The target is a bacterial molybdopterin synthase sulfur carrier subunit: MDIRIKLFATLRHGRGKELSISLEQGATPKDAIGMLEIAEKDIAILLINGRDGTLDQPLADGDIVAIFPPVGGG

The starting binder is a 117-residue nanobody (VHH): EVQLVESGGGLVQPGRSLTLSCAASGFIMSLVRVGWYRQAPGKQRELVAAINGRIIVYADSVKGRFTISRDNAKNSIYLQMNSLRPEDTALYYCAARTPEPGAPRYWGQGTQVTVSS

Folding the sequences together gives this model.
């Protein structure tokens, strides 16, 4: 199944702003961020098709996952 | 000793194709995430494509034109680049992180791809 990833802010460094990932059936956002080498601590907001999602939530073909890092004051 | 060696770069006209190769020694590529990155003049290095097991990722800008593949017998990965455009001009690097905990990411020295009339 094919998943589209949208990355924001510092997560774009070395990765770009939009990526396409081919995942196996039953894969989750945790599998996607592992492939992208994004640490869980660097994720503040994860959206699946515009709605709040979780790292363990199964994905479906064509899903769009948007990932935002923590907003730092410093 | 871990080594990654890229080859296959060159000067080509727009619309043509190239195949890049990356041969690994010191580790088994099929056990880790291995990928292609590129750095264009004046830009930061960015991911082009990566493979780990059956999981494949592409930058949106190259999807449909580039294909990453792996040959486990040769401990190598390839990047088939079709429909090349001037904006694909960059130094292309192969990179991997070996499976041991705390291992650094290893990079090749890069192979130049220039797309120009």

The site centres on a target strand, E18 to L23, and the helix residues M35 and L36, with the acidic loop residues E24 and E37 nearby. Binder residues I56, Y58 and D60 pair with the strand through backbone hydrogen bonds, I55 and V57 rest on hydrophobic side chains, and R33, R97 and R105 gather around target E37.

Numbering runs sequentially along each chain rather than by an antibody scheme, and from here on residues belong to the binder unless marked as the target's. All structures and binding effects here are predicted by computation, and none has been measured. Each mutant is made from, and compared with, the best design so far, called the parent.

Q: What do R54K and I56L, both in CDR2, do to affinity for the target?

A: They leave predicted affinity about the same, so the parent stays. The salt bridge from R54 to target E24 fades to a glancing contact, while L56 keeps the backbone hydrogen bond to target S22, which needs no particular side chain. Framework L47 gains packing against target R15 and L19.

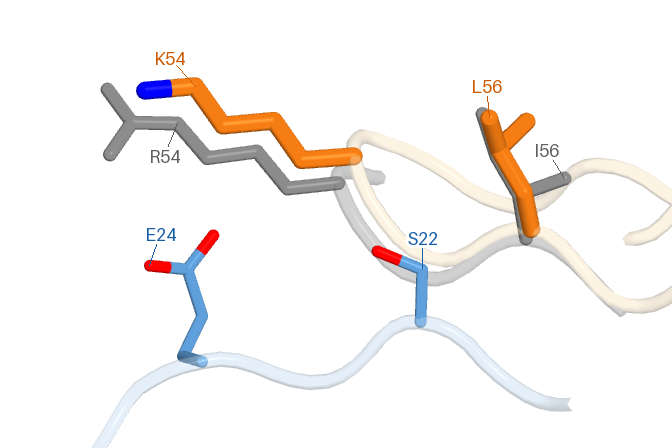
R54K and I56L beside target S22 and E24, with old side chains in gray, new ones in orange and target residues in blue. Dashes in these pictures mark polar contacts in a single prediction; some don't hold up in repeat predictions, and the text doesn't count them.

Q: How would you characterise the effect of the CDR2 substitutions A50W and Y58T?

A: Very unfavourable: predicted binding suffers badly. In the parent, A50 just brushes target M35 and Y58 pairs with the backbone of target S20. The mutant cannot be placed reliably on the target. Tryptophan may be too bulky for the space alanine occupies, but the two substitutions are not separated.

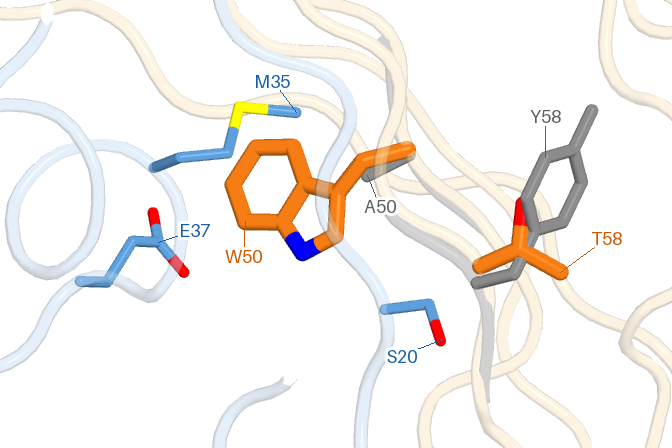
A50W and Y58T laid onto the parent's pose, with target S20, M35 and E37.

Q: Should V57Y, in CDR2, be avoided?

A: Yes, predicted binding drops sharply. V57 nestles among target L19, I21 and M35, and with tyrosine no dependable binding mode emerges. A large ring with a polar tip probably does not fit this hydrophobic patch.

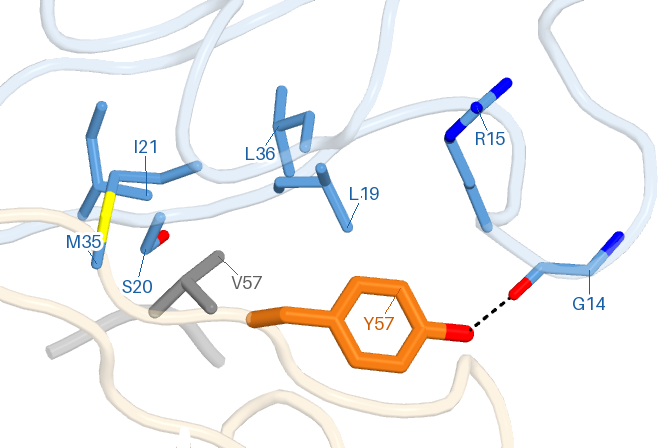
V57Y amid target residues including L19, I21, M35 and L36.

Q: Would you estimate that R33L in CDR1, with R97Q in CDR3, improves, impairs or maintains binding?

A: It is expected to impair binding severely. Both arginines form salt bridges with target E37, and R33 also lies against target M35 and hydrogen-bonds to its backbone. The mutant's placement is uncertain. Removing so much positive charge beside the glutamate is a plausible cause.

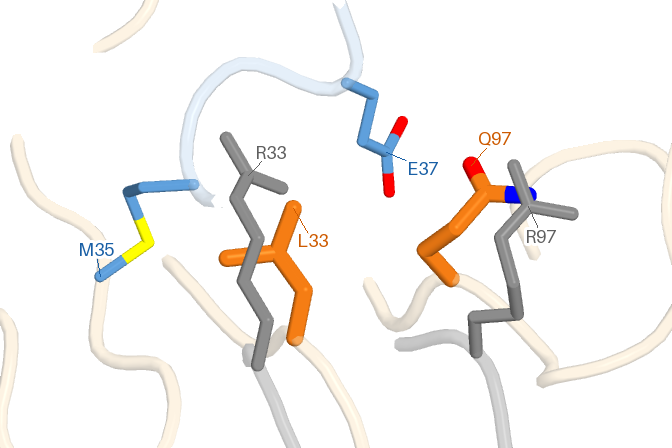
R33L and R97Q near target M35 and E37.

Q: With A50V and V57S in CDR2, is binding stronger or weaker?

A: Much weaker, by prediction, and no trustworthy complex is found. Serine puts a small polar group where V57 meets target L19, I21 and M35, while valine adds bulk where A50 grazes that methionine. Either change could be responsible.

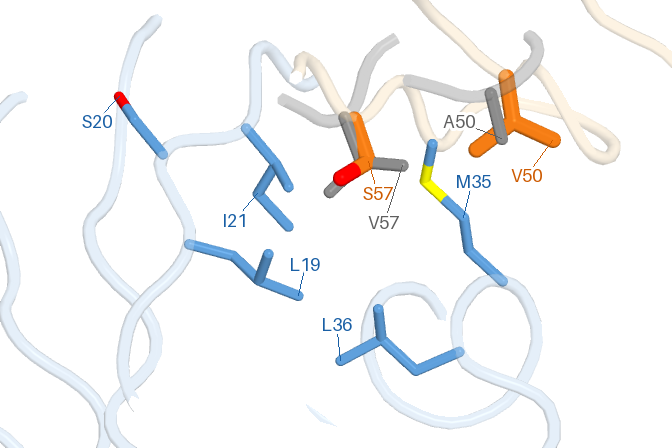
A50V and V57S with target L19, I21, M35 and L36.

Q: How does R33Y look for binding?

A: Poor: modelled binding deteriorates. Tyrosine still leans on target M35 but loses both the hydrogen bond to its backbone and the salt bridge with target E37. R97 gains packing against that glutamate, which apparently does not make up for the lost polar contacts.

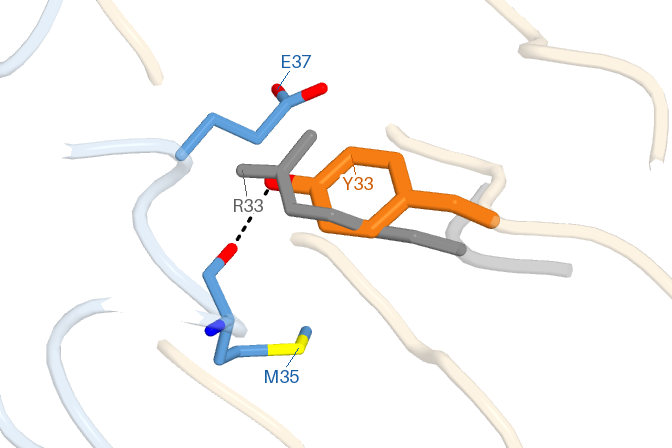
R33Y beside target M35 and E37.

Q: What does V57M do to affinity?

A: It reduces predicted affinity. Methionine keeps valine's contacts with target L19, I21 and M35 and reaches target L36 as well. Touching more need not mean fitting better: the longer, more flexible side chain may crowd the patch, and it lacks the beta branching that suits valine to a strand.

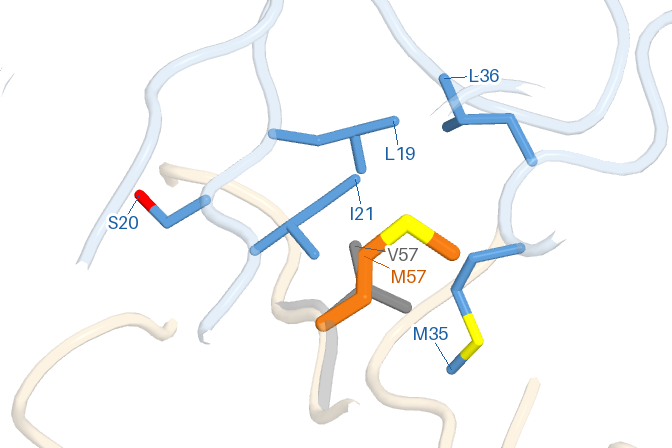
V57M among target L19, I21, M35 and L36.

Q: How would you characterise R54K together with the CDR3 substitution T98Y?

A: Favourable: computed binding improves, and this mutant becomes the parent. Here K54 forms a salt bridge with target E24, just as arginine does, while neither threonine nor tyrosine at position 98 makes lasting contact with the target. The contacts do not explain the gain, and neither substitution can be credited alone.

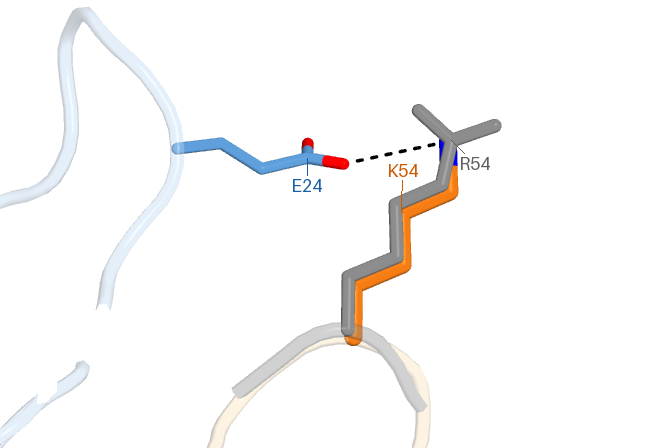
R54K next to target E24.

Q: Should R33N, paired with A59I in CDR2, be avoided?

A: Yes, predicted binding falls steeply. The short, neutral asparagine only skims target G34, M35 and E37, giving up arginine's salt bridge and hydrogen bond. I59 settles against target L19, which alanine hardly reaches, and V57 gains contact with target L36. The losses at position 33 may dominate, though A59I could contribute.

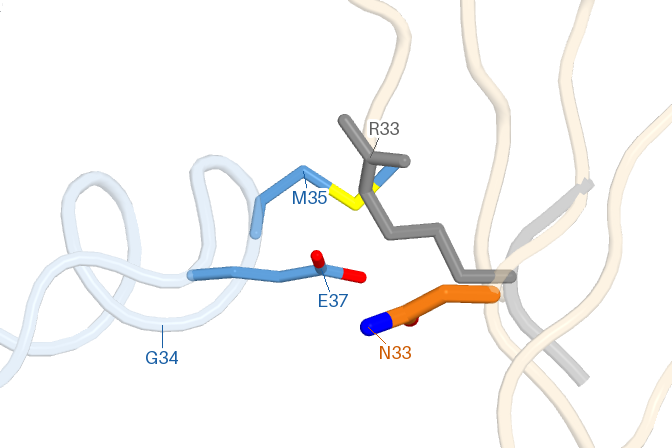
R33N with target G34, M35 and E37.

Q: Which word fits binding with R33L alone, stronger or weaker?

A: Weaker, and by a wide predicted margin. Of arginine's contacts, leucine retains only the packing against target M35. New packing appears elsewhere (L47 on target L19, V57 on target L36, R97 on target E37), yet it seems a poor exchange for the salt bridge and hydrogen bond.

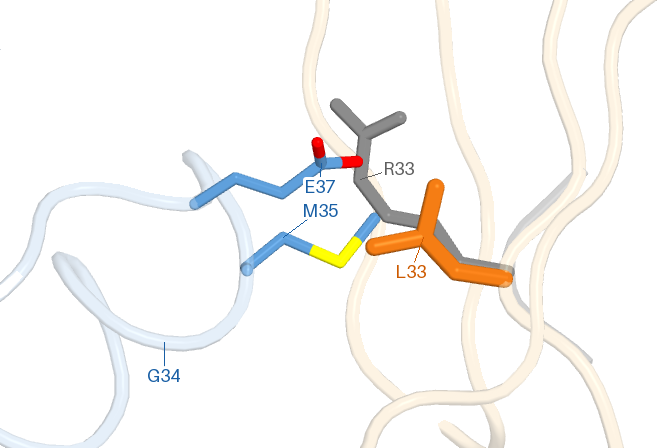
R33L with target G34, M35 and E37.

Q: Is V57L, with R105I in CDR3, likely to improve, impair or maintain binding?

A: It is predicted to impair binding greatly, leaving no reliable bound arrangement. Leucine enlarges the side chain facing target L19, I21 and M35, and isoleucine cannot replace the salt bridge from R105 to target E37. Altered shape and lost charge may both matter.

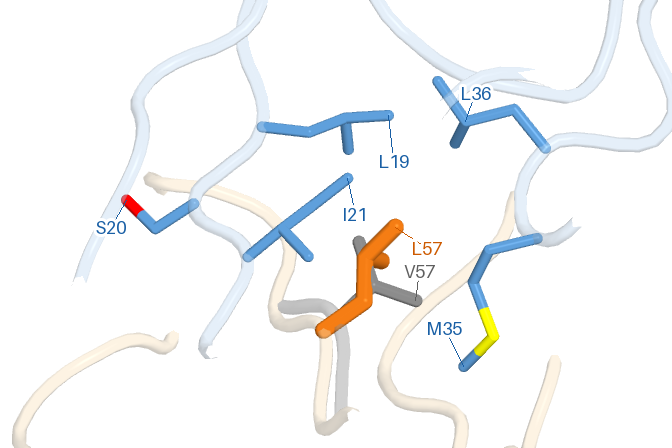
V57L among target L19, I21, M35 and L36.

Q: How does R33Q look for binding?

A: Poor: computed binding declines. Glutamine preserves the packing on target M35 and the hydrogen bond to its backbone, but it no longer engages target E37, against which R97 again packs. Since so much else survives, the result suggests that arginine's positive charge and reach matter here.

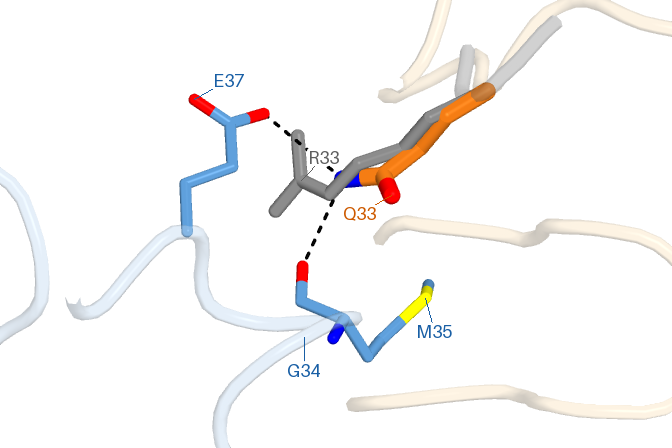
R33Q near target G34, M35 and E37.

Q: What does N52L, in CDR2, do to affinity?

A: It raises predicted affinity, and the mutant becomes the parent, carrying R54K and T98Y with it. Asparagine and leucine both lie against target M35, so the partner is unchanged. The likely gain is chemical: a hydrocarbon side chain suits methionine better than an amide, which sheds favourable contacts with water when buried.

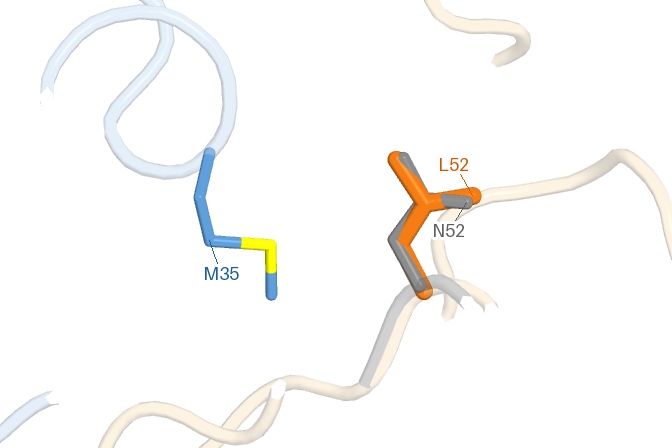
N52L beside target M35.

Q: How would you characterise I28T in CDR1 combined with R97K?

A: Unfavourable: modelled binding suffers. Position 28 has no persistent contact with the target in either form, and K97 retains the salt bridge to target E37, so the contacts offer no clear explanation. Lysine may hold the carboxylate less well than arginine's broad guanidinium group, or I28T may act indirectly through its loop.

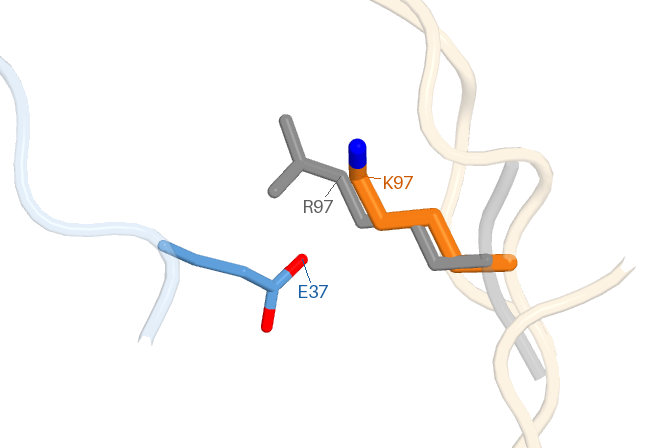
R97K next to target E37.

Q: Should V57L on its own be avoided?

A: Yes, predicted binding drops. Like methionine, leucine adds target L36 to the contacts with target L19, I21 and M35 and still trails valine, which suggests a preference for a compact side chain. The loss is milder than with R105I included, hinting that R105 contributes, although the two mutants have different parents.

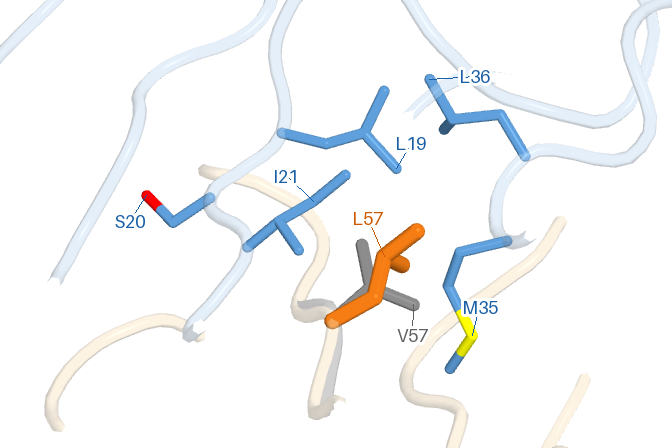
V57L with target L19, I21, M35 and L36.

Q: Would you expect R97T and R105Y to improve, impair or maintain binding?

A: They impair it, by prediction. Both CDR3 positions lose their salt bridges to target E37. T97 scarcely reaches the glutamate, while Y105 rests against it and offers a hydrogen bond. Neutral contacts appear to be an incomplete replacement for charge pairing.

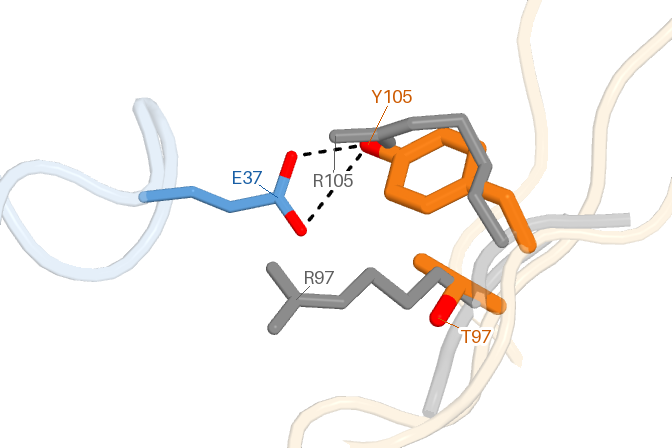
R97T and R105Y around target E37.

Q: Is the I56V mutant's binding stronger or weaker?

A: Neither: it is predicted to be about equal, and the parent keeps I56. The hydrogen bond to target S22 runs from backbone to backbone and persists with valine, as it does with leucine. That probably explains why similar side chains are tolerated here.

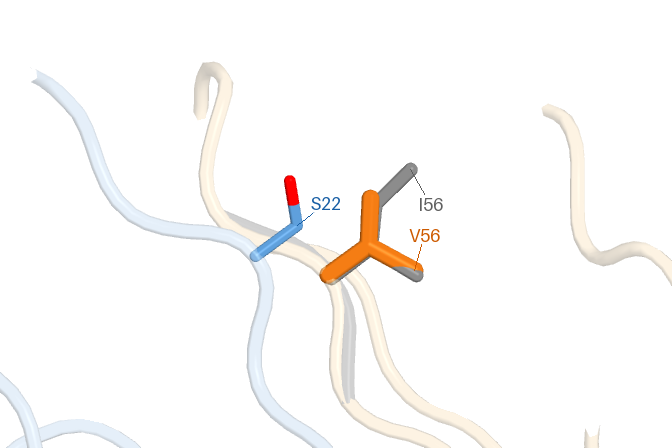
I56V beside target S22.

Q: How do L52Y and K54S look for binding?

A: Poor: predicted binding weakens. Tyrosine still sits against target M35, while serine trades the salt bridge with target E24 for a hydrogen bond and close contact. The lost charge, the bulkier ring or both could account for the decline.

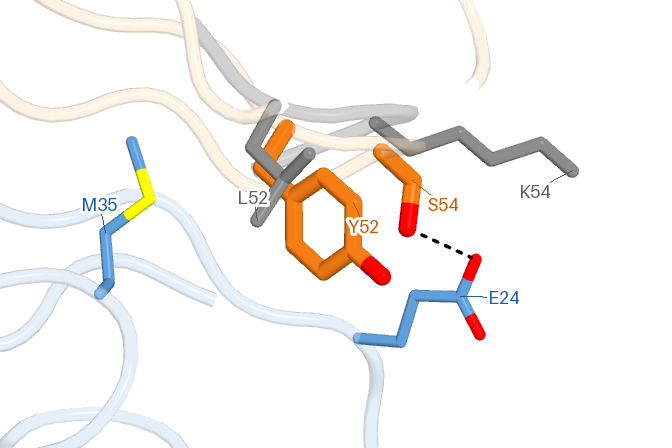
L52Y and K54S with target E24 and M35.

The best design of the series carries N52L, R54K and T98Y. It ranks far above the start in predicted binding, and its interface is modelled with confidence.

Its sequence is: EVQLVESGGGLVQPGRSLTLSCAASGFIMSLVRVGWYRQAPGKQRELVAAILGKIIVYADSVKGRFTISRDNAKNSIYLQMNSLRPEDTALYYCAARYPEPGAPRYWGQGTQVTVSS

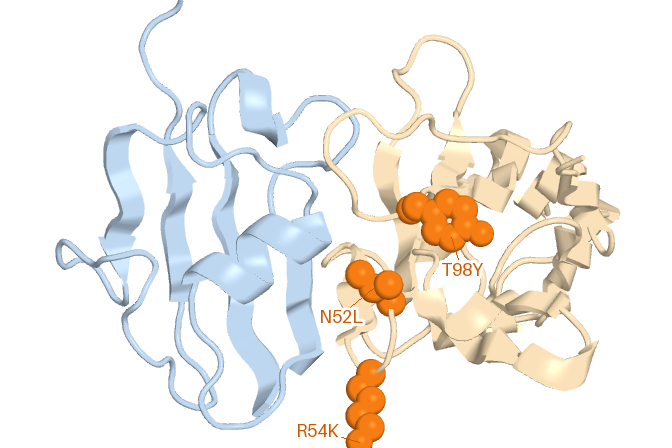
The whole final complex, with the target in pale blue, the binder in pale orange and the side chains that differ from the start as orange spheres.

The predictions favour a binder that pairs with the target's backbone and covers the hydrophobic patch alongside. I56, Y58, D60 and L47 make backbone hydrogen bonds with target S22, S20, E18 and G14 respectively, and position 56 accepts similar aliphatic side chains. L52, I55 and V57 surround target M35. Leucine is preferred to asparagine at position 52, and valine beats methionine, leucine and tyrosine at position 57.

Around that core, the predictions favour positive charge facing the target's acidic residues: arginine at positions 33, 97 and 105 for target E37, and a basic residue at position 54 for target E24. The evidence is firmest for R33, since the others change only in paired substitutions. K63 pairs with target D2 but is never varied, and Y98 is carried along without a demonstrated role of its own. The changes to avoid are neutralising the arginines around target E37 and enlarging position 57. Serine at position 57 and extra bulk at position 50 are also suspect, though neither is tried alone.